# Nanobody mutations against a Campylobacter excisionase family protein

The target was an excisionase family DNA binding domain-containing protein from Campylobacter ureolyticus, possibly a single domain of it.

Target sequence: MENTITKQTPRMLRASQVAKLYSVSIPTVWRLVASGKLKTIKPTANITLFKADEVDEFFTTDIRTDKKD

Starting nanobody (VHH) sequence: QVQLVESGGGSVQAGGSLRLSCAASGYTSDIYRMAWFRQAPGKGDERVAVIHTGIGITNYADSVKGRFTISQDNAKNTVYLQMNSLKPEDTALYYCASQDVTYGRYTPVNWGQGTQVTVSS

Modelled complex:
Amino acid sequence: MENTITKQTPRMLRASQVAKLYSVSIPTVWRLVASGKLKTIKPTANITLFKADEVDEFFTTDIRTDKKD
Amino acid sequence: QVQLVESGGGSVQAGGSLRLSCAASGYTSDIYRMAWFRQAPGKGDERVAVIHTGIGITNYADSVKGRFTISQDNAKNTVYLQMNSLKPEDTALYYCASQDVTYGRYTPVNWGQGTQVTVSS
């Protein structure tokens, strides 16, 4: 199992940062959460964050034809 | 169950236009990915255009940029491919695909049956 892993701390984004990064409205970001398209992390009841890598993957305009699990 | 129904294929002279349609049913959400692919005789599949339905973000293969436009009709869950300035090398079986991504997990790709486009000189 040992591997040459370059461990990185994930970049975390707030909804407003996601909206700015991908030129969508903040309500659109919340619709994506409500519809199960984006995952959130809630370190407290009033703070909601997004892992940037997961957000970047969602906004990639592609069809993953070589993957299924 | 998601189903994709394609229409709009046919024959056209070089320089002409066609509009393909892909109607999707069975999705539980307004937001998913739809794409057009094509397969020319003796060649591998080429991803022509992709749209995130509902939010409208698009991407195109370099071979079709400026000539093809992908768009959607939310009221009918239908995605279109407007093909302008057609060339003989655009001759192919065109088929649509859809995929949902939920919490980073990808559904299996749903494929349409395809519609033939033939562009003559």

The target site included a basic stretch (Arg31, Lys37, Lys39), a helix bearing Glu57, Phe58 and Phe59, and the loop from Thr60 to Thr65. Numbering is sequential along each chain, without an antibody scheme. All structures and outcomes were computed predictions, untested by experiment.

## Round 1: I31A/Y106E

The binder bearing I31A/Y106E was predicted to engage the target less tightly than the starting design. The pair shortened a CDR1 side chain and put an acid in CDR3. Neither design had a reliable pose, so contacts could not explain the loss.

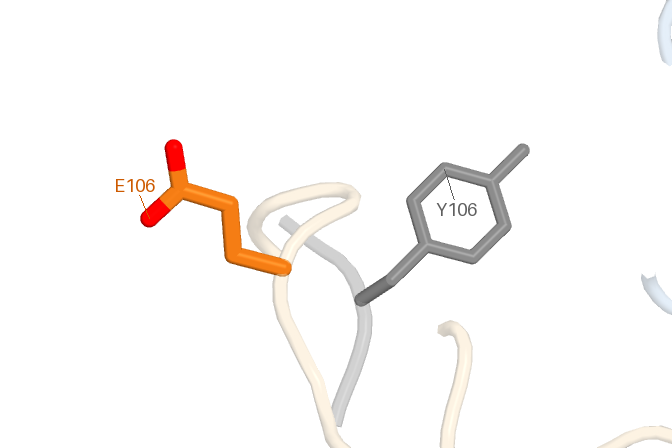
Y106E (old side chain gray, new orange), with the old binder overlaid on the new pose and no target residue, otherwise blue, near enough to draw. Dashes in these pictures mark polar contacts in a single prediction; the text counts only contacts that most of the models share.

## Round 2: R33Y

R33Y left the nanobody a weaker predicted binder than the start. An aromatic ring replaced a positive charge in CDR1, and the pose remained uncertain.

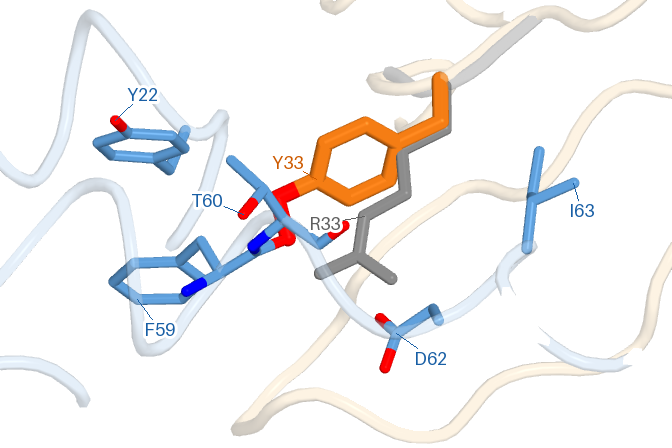
R33Y, with the old binder overlaid on the new pose, near target Tyr22, Phe59 and Asp62.

## Round 3: R33P/Y103S

R33P/Y103S was examined next, and it diminished predicted binding. Large side chains were lost from CDR1 and CDR3, with no trustworthy pose to show which mattered.

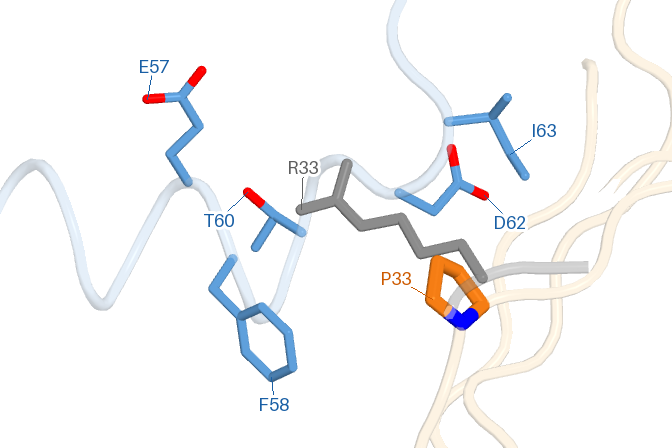
R33P near target Phe58, Asp62 and Ile63.

## Round 4: H52L

With H52L, modelled binding persisted about unchanged. An aliphatic side chain at this CDR2 position did not settle the pose, and the starting design was retained.

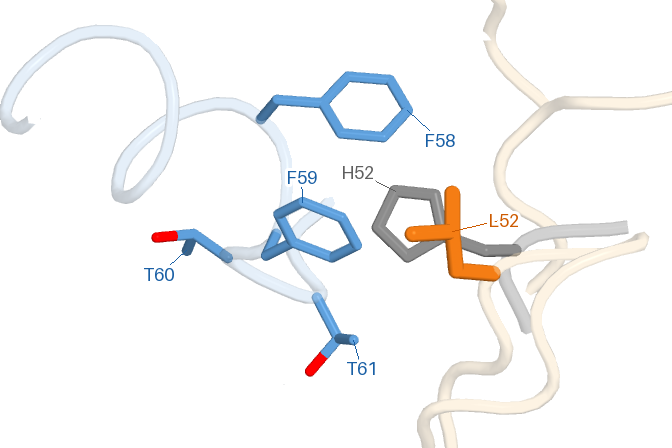
H52L near target Phe58 through Thr61.

## Round 5: H52I/T102F

The H52I/T102F variant was predicted to gain affinity and became the best design so far. A credible pose emerged, with Ile52 of CDR2 against target Phe58 and Thr61, whose ring and methyl group suit a nonpolar partner. Phe102 of CDR3 only grazed target Gly36 and Lys37. Neither mutation was tested alone, so the gain belonged to the pair.

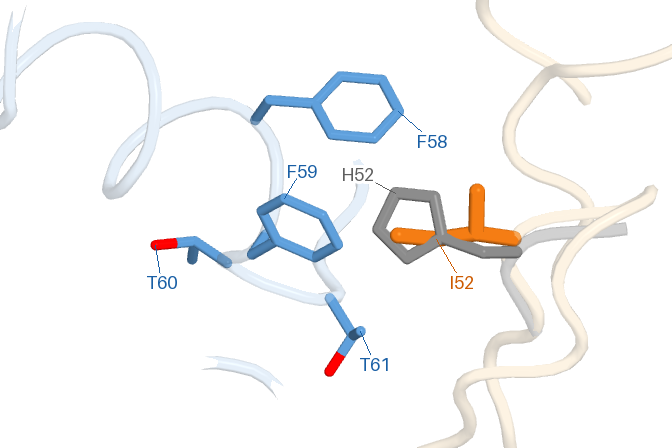
H52I near target Phe58 through Thr61.

## Round 6: Y106R

The binder bearing Y106R was predicted to engage the target more tightly than the best design so far, and was carried forward. In CDR3, Tyr106 had simply rested against target Arg64. Arg106 kept that packing, formed salt bridges with target Glu57 and Asp62, and hydrogen-bonded to the Asp62 backbone. These gains probably outweighed the nearby positive charge of Arg64 and the loss of binder Arg47's salt bridge to Asp62.

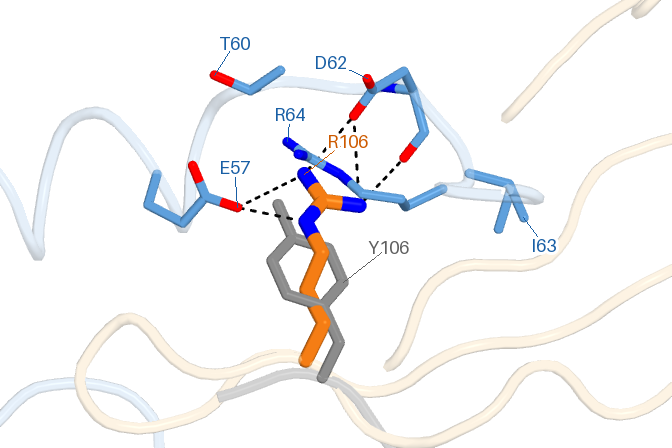
Y106R near target Glu57, Asp62 and Arg64.

## Round 7: R106M

R106M left the nanobody a far weaker predicted binder and was dropped. Methionine still lay against target Arg64 but lost the salt bridges and backbone hydrogen bond. A long side chain was apparently insufficient without arginine's charged, hydrogen-bonding tip.

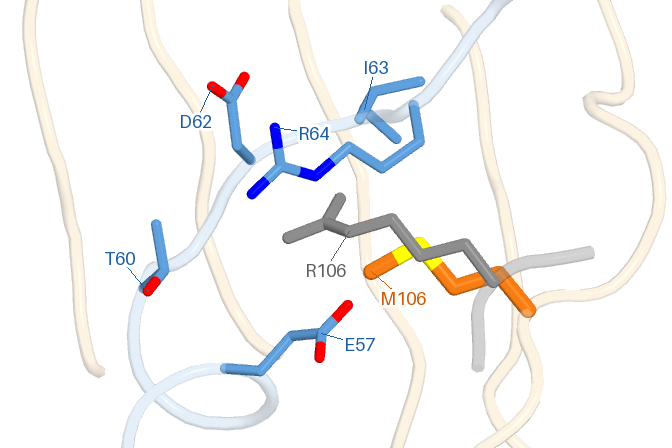
R106M near target Glu57, Asp62 and Arg64.

## Round 8: D100M/V101I

This round examined D100M/V101I in CDR3. Predicted binding was greatly diminished, and neither mutation was kept. Binder Asp100 had formed a salt bridge with target Lys37, whereas Met100 found no stable partner. Binder Ile101 retained valine's contact with target Phe58 but not with Glu57. The lost charge pair was a plausible cause, though it was not isolated.

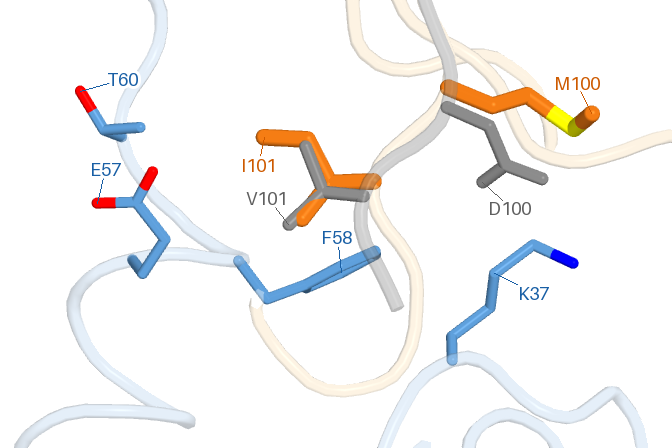
D100M/V101I near target Lys37, Glu57 and Phe58.

## Round 9: V101L

With V101L, computed binding deteriorated relative to the best design so far, so valine stayed. Leucine met the same target residues, Glu57 and Phe58, and binder Gln99 gained contact with target Ile63. The contacts did not explain the decline.

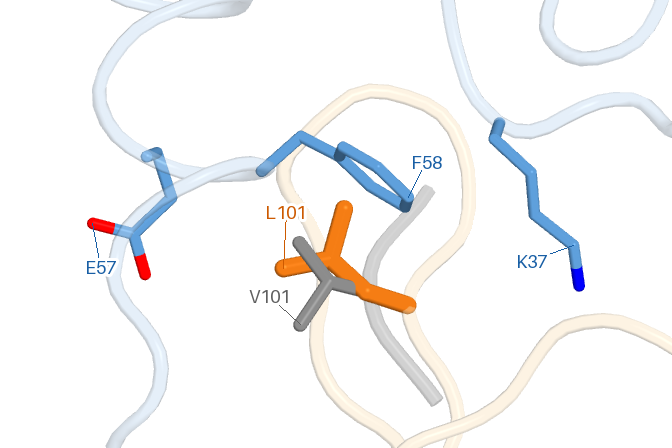
V101L near target Lys37, Glu57 and Phe58.

## Round 10: R33Y/Y103G

The R33Y/Y103G variant gained predicted affinity and became the best design so far. Binder Arg33 had hydrogen-bonded to the target backbone at Phe58 and Thr60 and touched Ile63. Tyr33 kept the Phe58 bond and also packed against that residue. Binder Tyr103 had lain along target Gly36 to Lys39, with a backbone hydrogen bond to Lys37, while glycine hardly reached this stretch.

Elsewhere, binder Arg47 regained its salt bridge to target Asp62, and binder Val50 and Ile57 settled against target Asp62 and Thr61, respectively. Since R33Y alone had fared worse in round 2, its effect may have depended on the surrounding mutations, or Y103G may have supplied the gain.

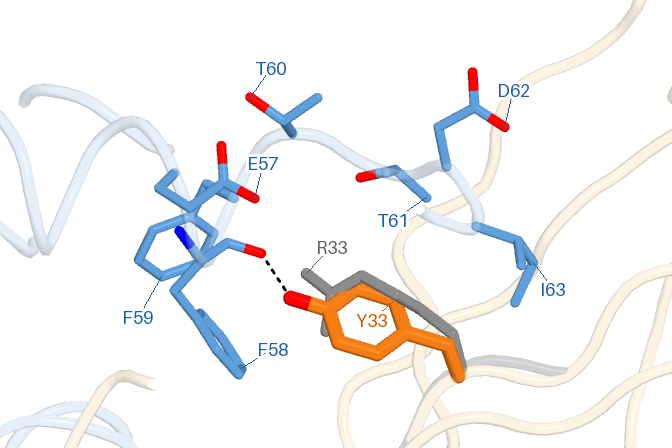
R33Y near target Glu57 through Ile63.

## Round 11: V101L

On the updated background, the binder bearing V101L was predicted to engage the target far less tightly and was set aside. Binder Val101 had packed against target Lys37 and made a backbone hydrogen bond to it. With leucine, no dependable pose remained to reveal why.

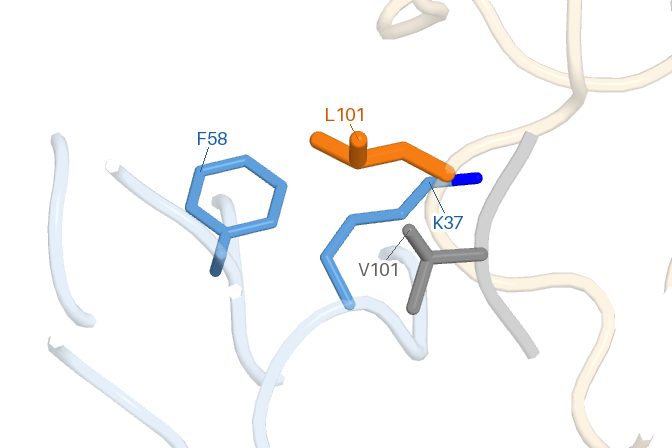
V101L, overlaid on the earlier design's pose, near target Lys37 and Phe58.

## Round 12: I57M/V101L

I57M/V101L left the nanobody about as good a predicted binder, and was not adopted. In CDR2, Met57 kept isoleucine's contact with target Phe59 but lost Thr61. Binder Leu101 lay against target Lys37 and Phe58, without valine's backbone hydrogen bond. Methionine seemed to offset leucine's penalty, although the contacts did not show how.

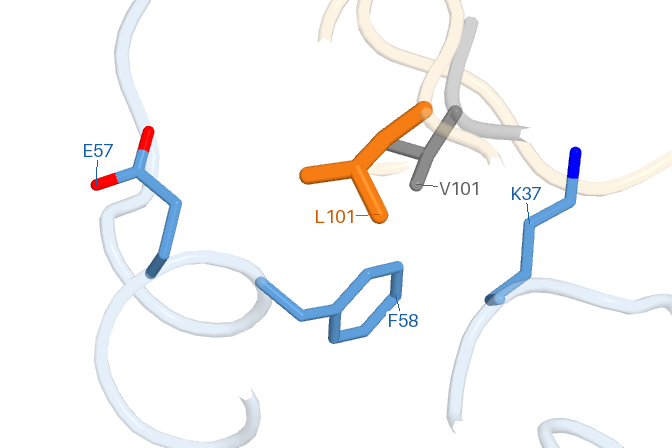
V101L near target Lys37, Glu57 and Phe58.

## Round 13: T58D

T58D was examined in CDR2. Predicted binding was essentially unaffected, and threonine stayed. Both side chains only brushed target Thr61, suggesting a peripheral position. Binder Lys76 came near the like-charged target Arg31 without evident cost.

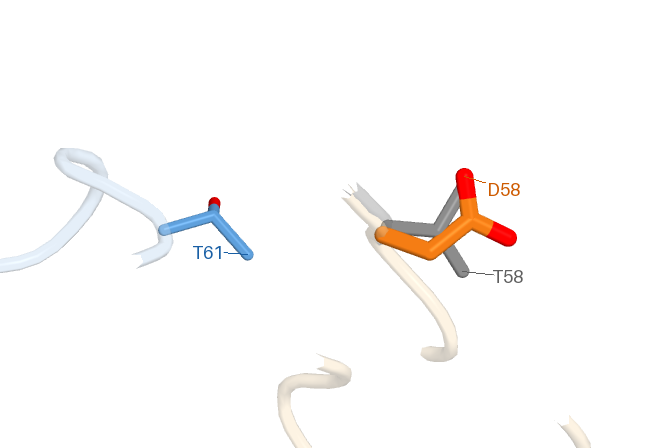
T58D near target Thr61.

## Round 14: Y33R/I57P

With Y33R/I57P, modelled binding deteriorated sharply, and the pair was discarded. Binder Arg33 gave up tyrosine's packing against target Phe58, but touched Ile63 and hydrogen-bonded to the backbone at Phe58, Thr60 and Asp62. Binder Pro57 lost target Phe59 and scarcely reached Thr61, which binder Asn59 also released. Proline may have distorted CDR2, but its effect was not separated from the reversion.

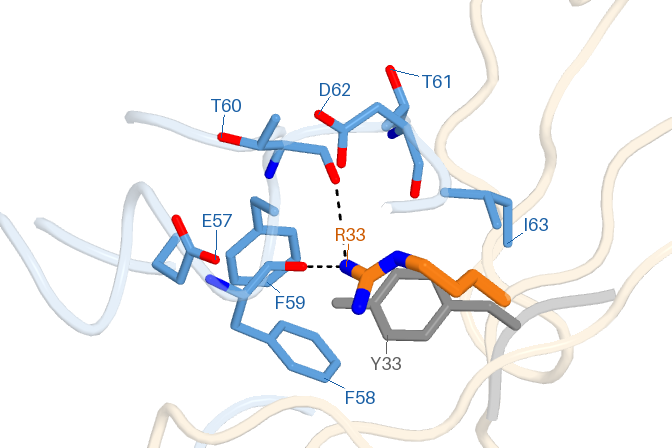
Y33R near target Glu57 through Ile63.

## Round 15: D100P/R106N

The D100P/R106N variant was predicted to lose much of its affinity and was not kept. It removed the CDR3 charges that had paired with target Lys37 and Glu57, and the pose became unreliable. Lost salt bridges, proline's backbone constraint or both could have been responsible.

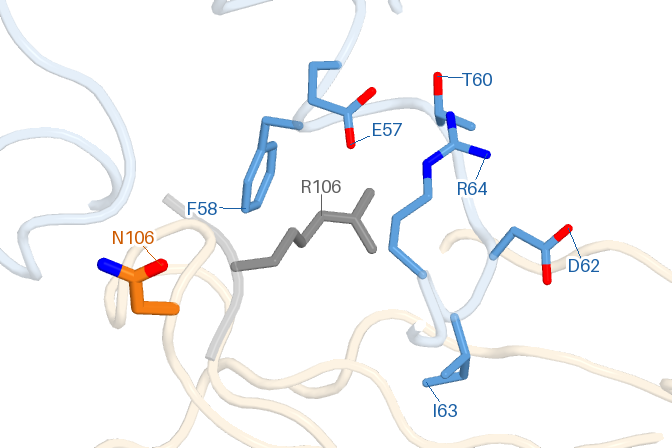
R106N, overlaid on the earlier design's pose, near target Glu57, Asp62 and Arg64.

## Round 16: M34V

The binder bearing M34V was predicted to engage the target about as tightly as the best design so far, which was retained. Neither side chain at this CDR1 position made lasting target contact, and new packing between binder Ile55 and target Thr28 brought no clear benefit.

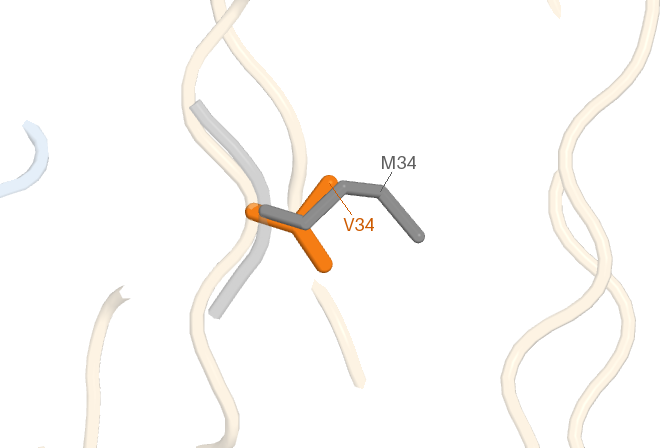
M34V, with no target residue near enough to draw.

## The final design

The overall best came from round 10 and carried R33Y/H52I/T102F/Y103G/Y106R. It was predicted to bind far better than the start, with moderate confidence in its interface.

Final sequence: QVQLVESGGGSVQAGGSLRLSCAASGYTSDIYYMAWFRQAPGKGDERVAVIITGIGITNYADSVKGRFTISQDNAKNTVYLQMNSLKPEDTALYYCASQDVFGGRRTPVNWGQGTQVTVSS

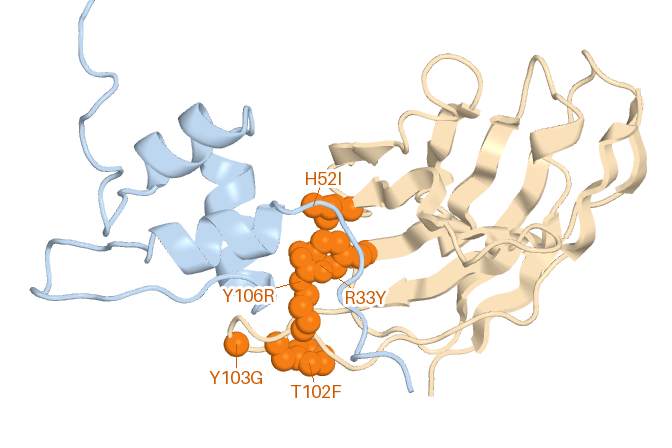
The final complex, with the target pale blue, the binder pale orange and the mutated side chains as orange spheres.

## What this target wants from a binder

The predictions favored nonpolar packing flanked by matched charges. Aromatic Tyr33 and aliphatic Ile52 and Ile57 of the binder covered target Phe58, Phe59 and Thr61, while binder Ala35, Phe37 and Val109 met target Ile63. The clearest single preference was for arginine at binder position 106, which paired with target Glu57 and hydrogen-bonded to the neighboring loop backbone. Binder Asp100, Asp30 and Arg47 complemented target Lys37, Arg31 and Asp62, respectively.

Valine was favored at binder position 101, beside target Lys37, and leucine was tolerated only alongside I57M. The predictions argued against removing the binder's charge at 106. Less certainly, because these came in paired mutations, they also disfavored replacing Asp100 or putting proline at 57. The substitutions tried at binder positions 34 and 58 made little predicted difference.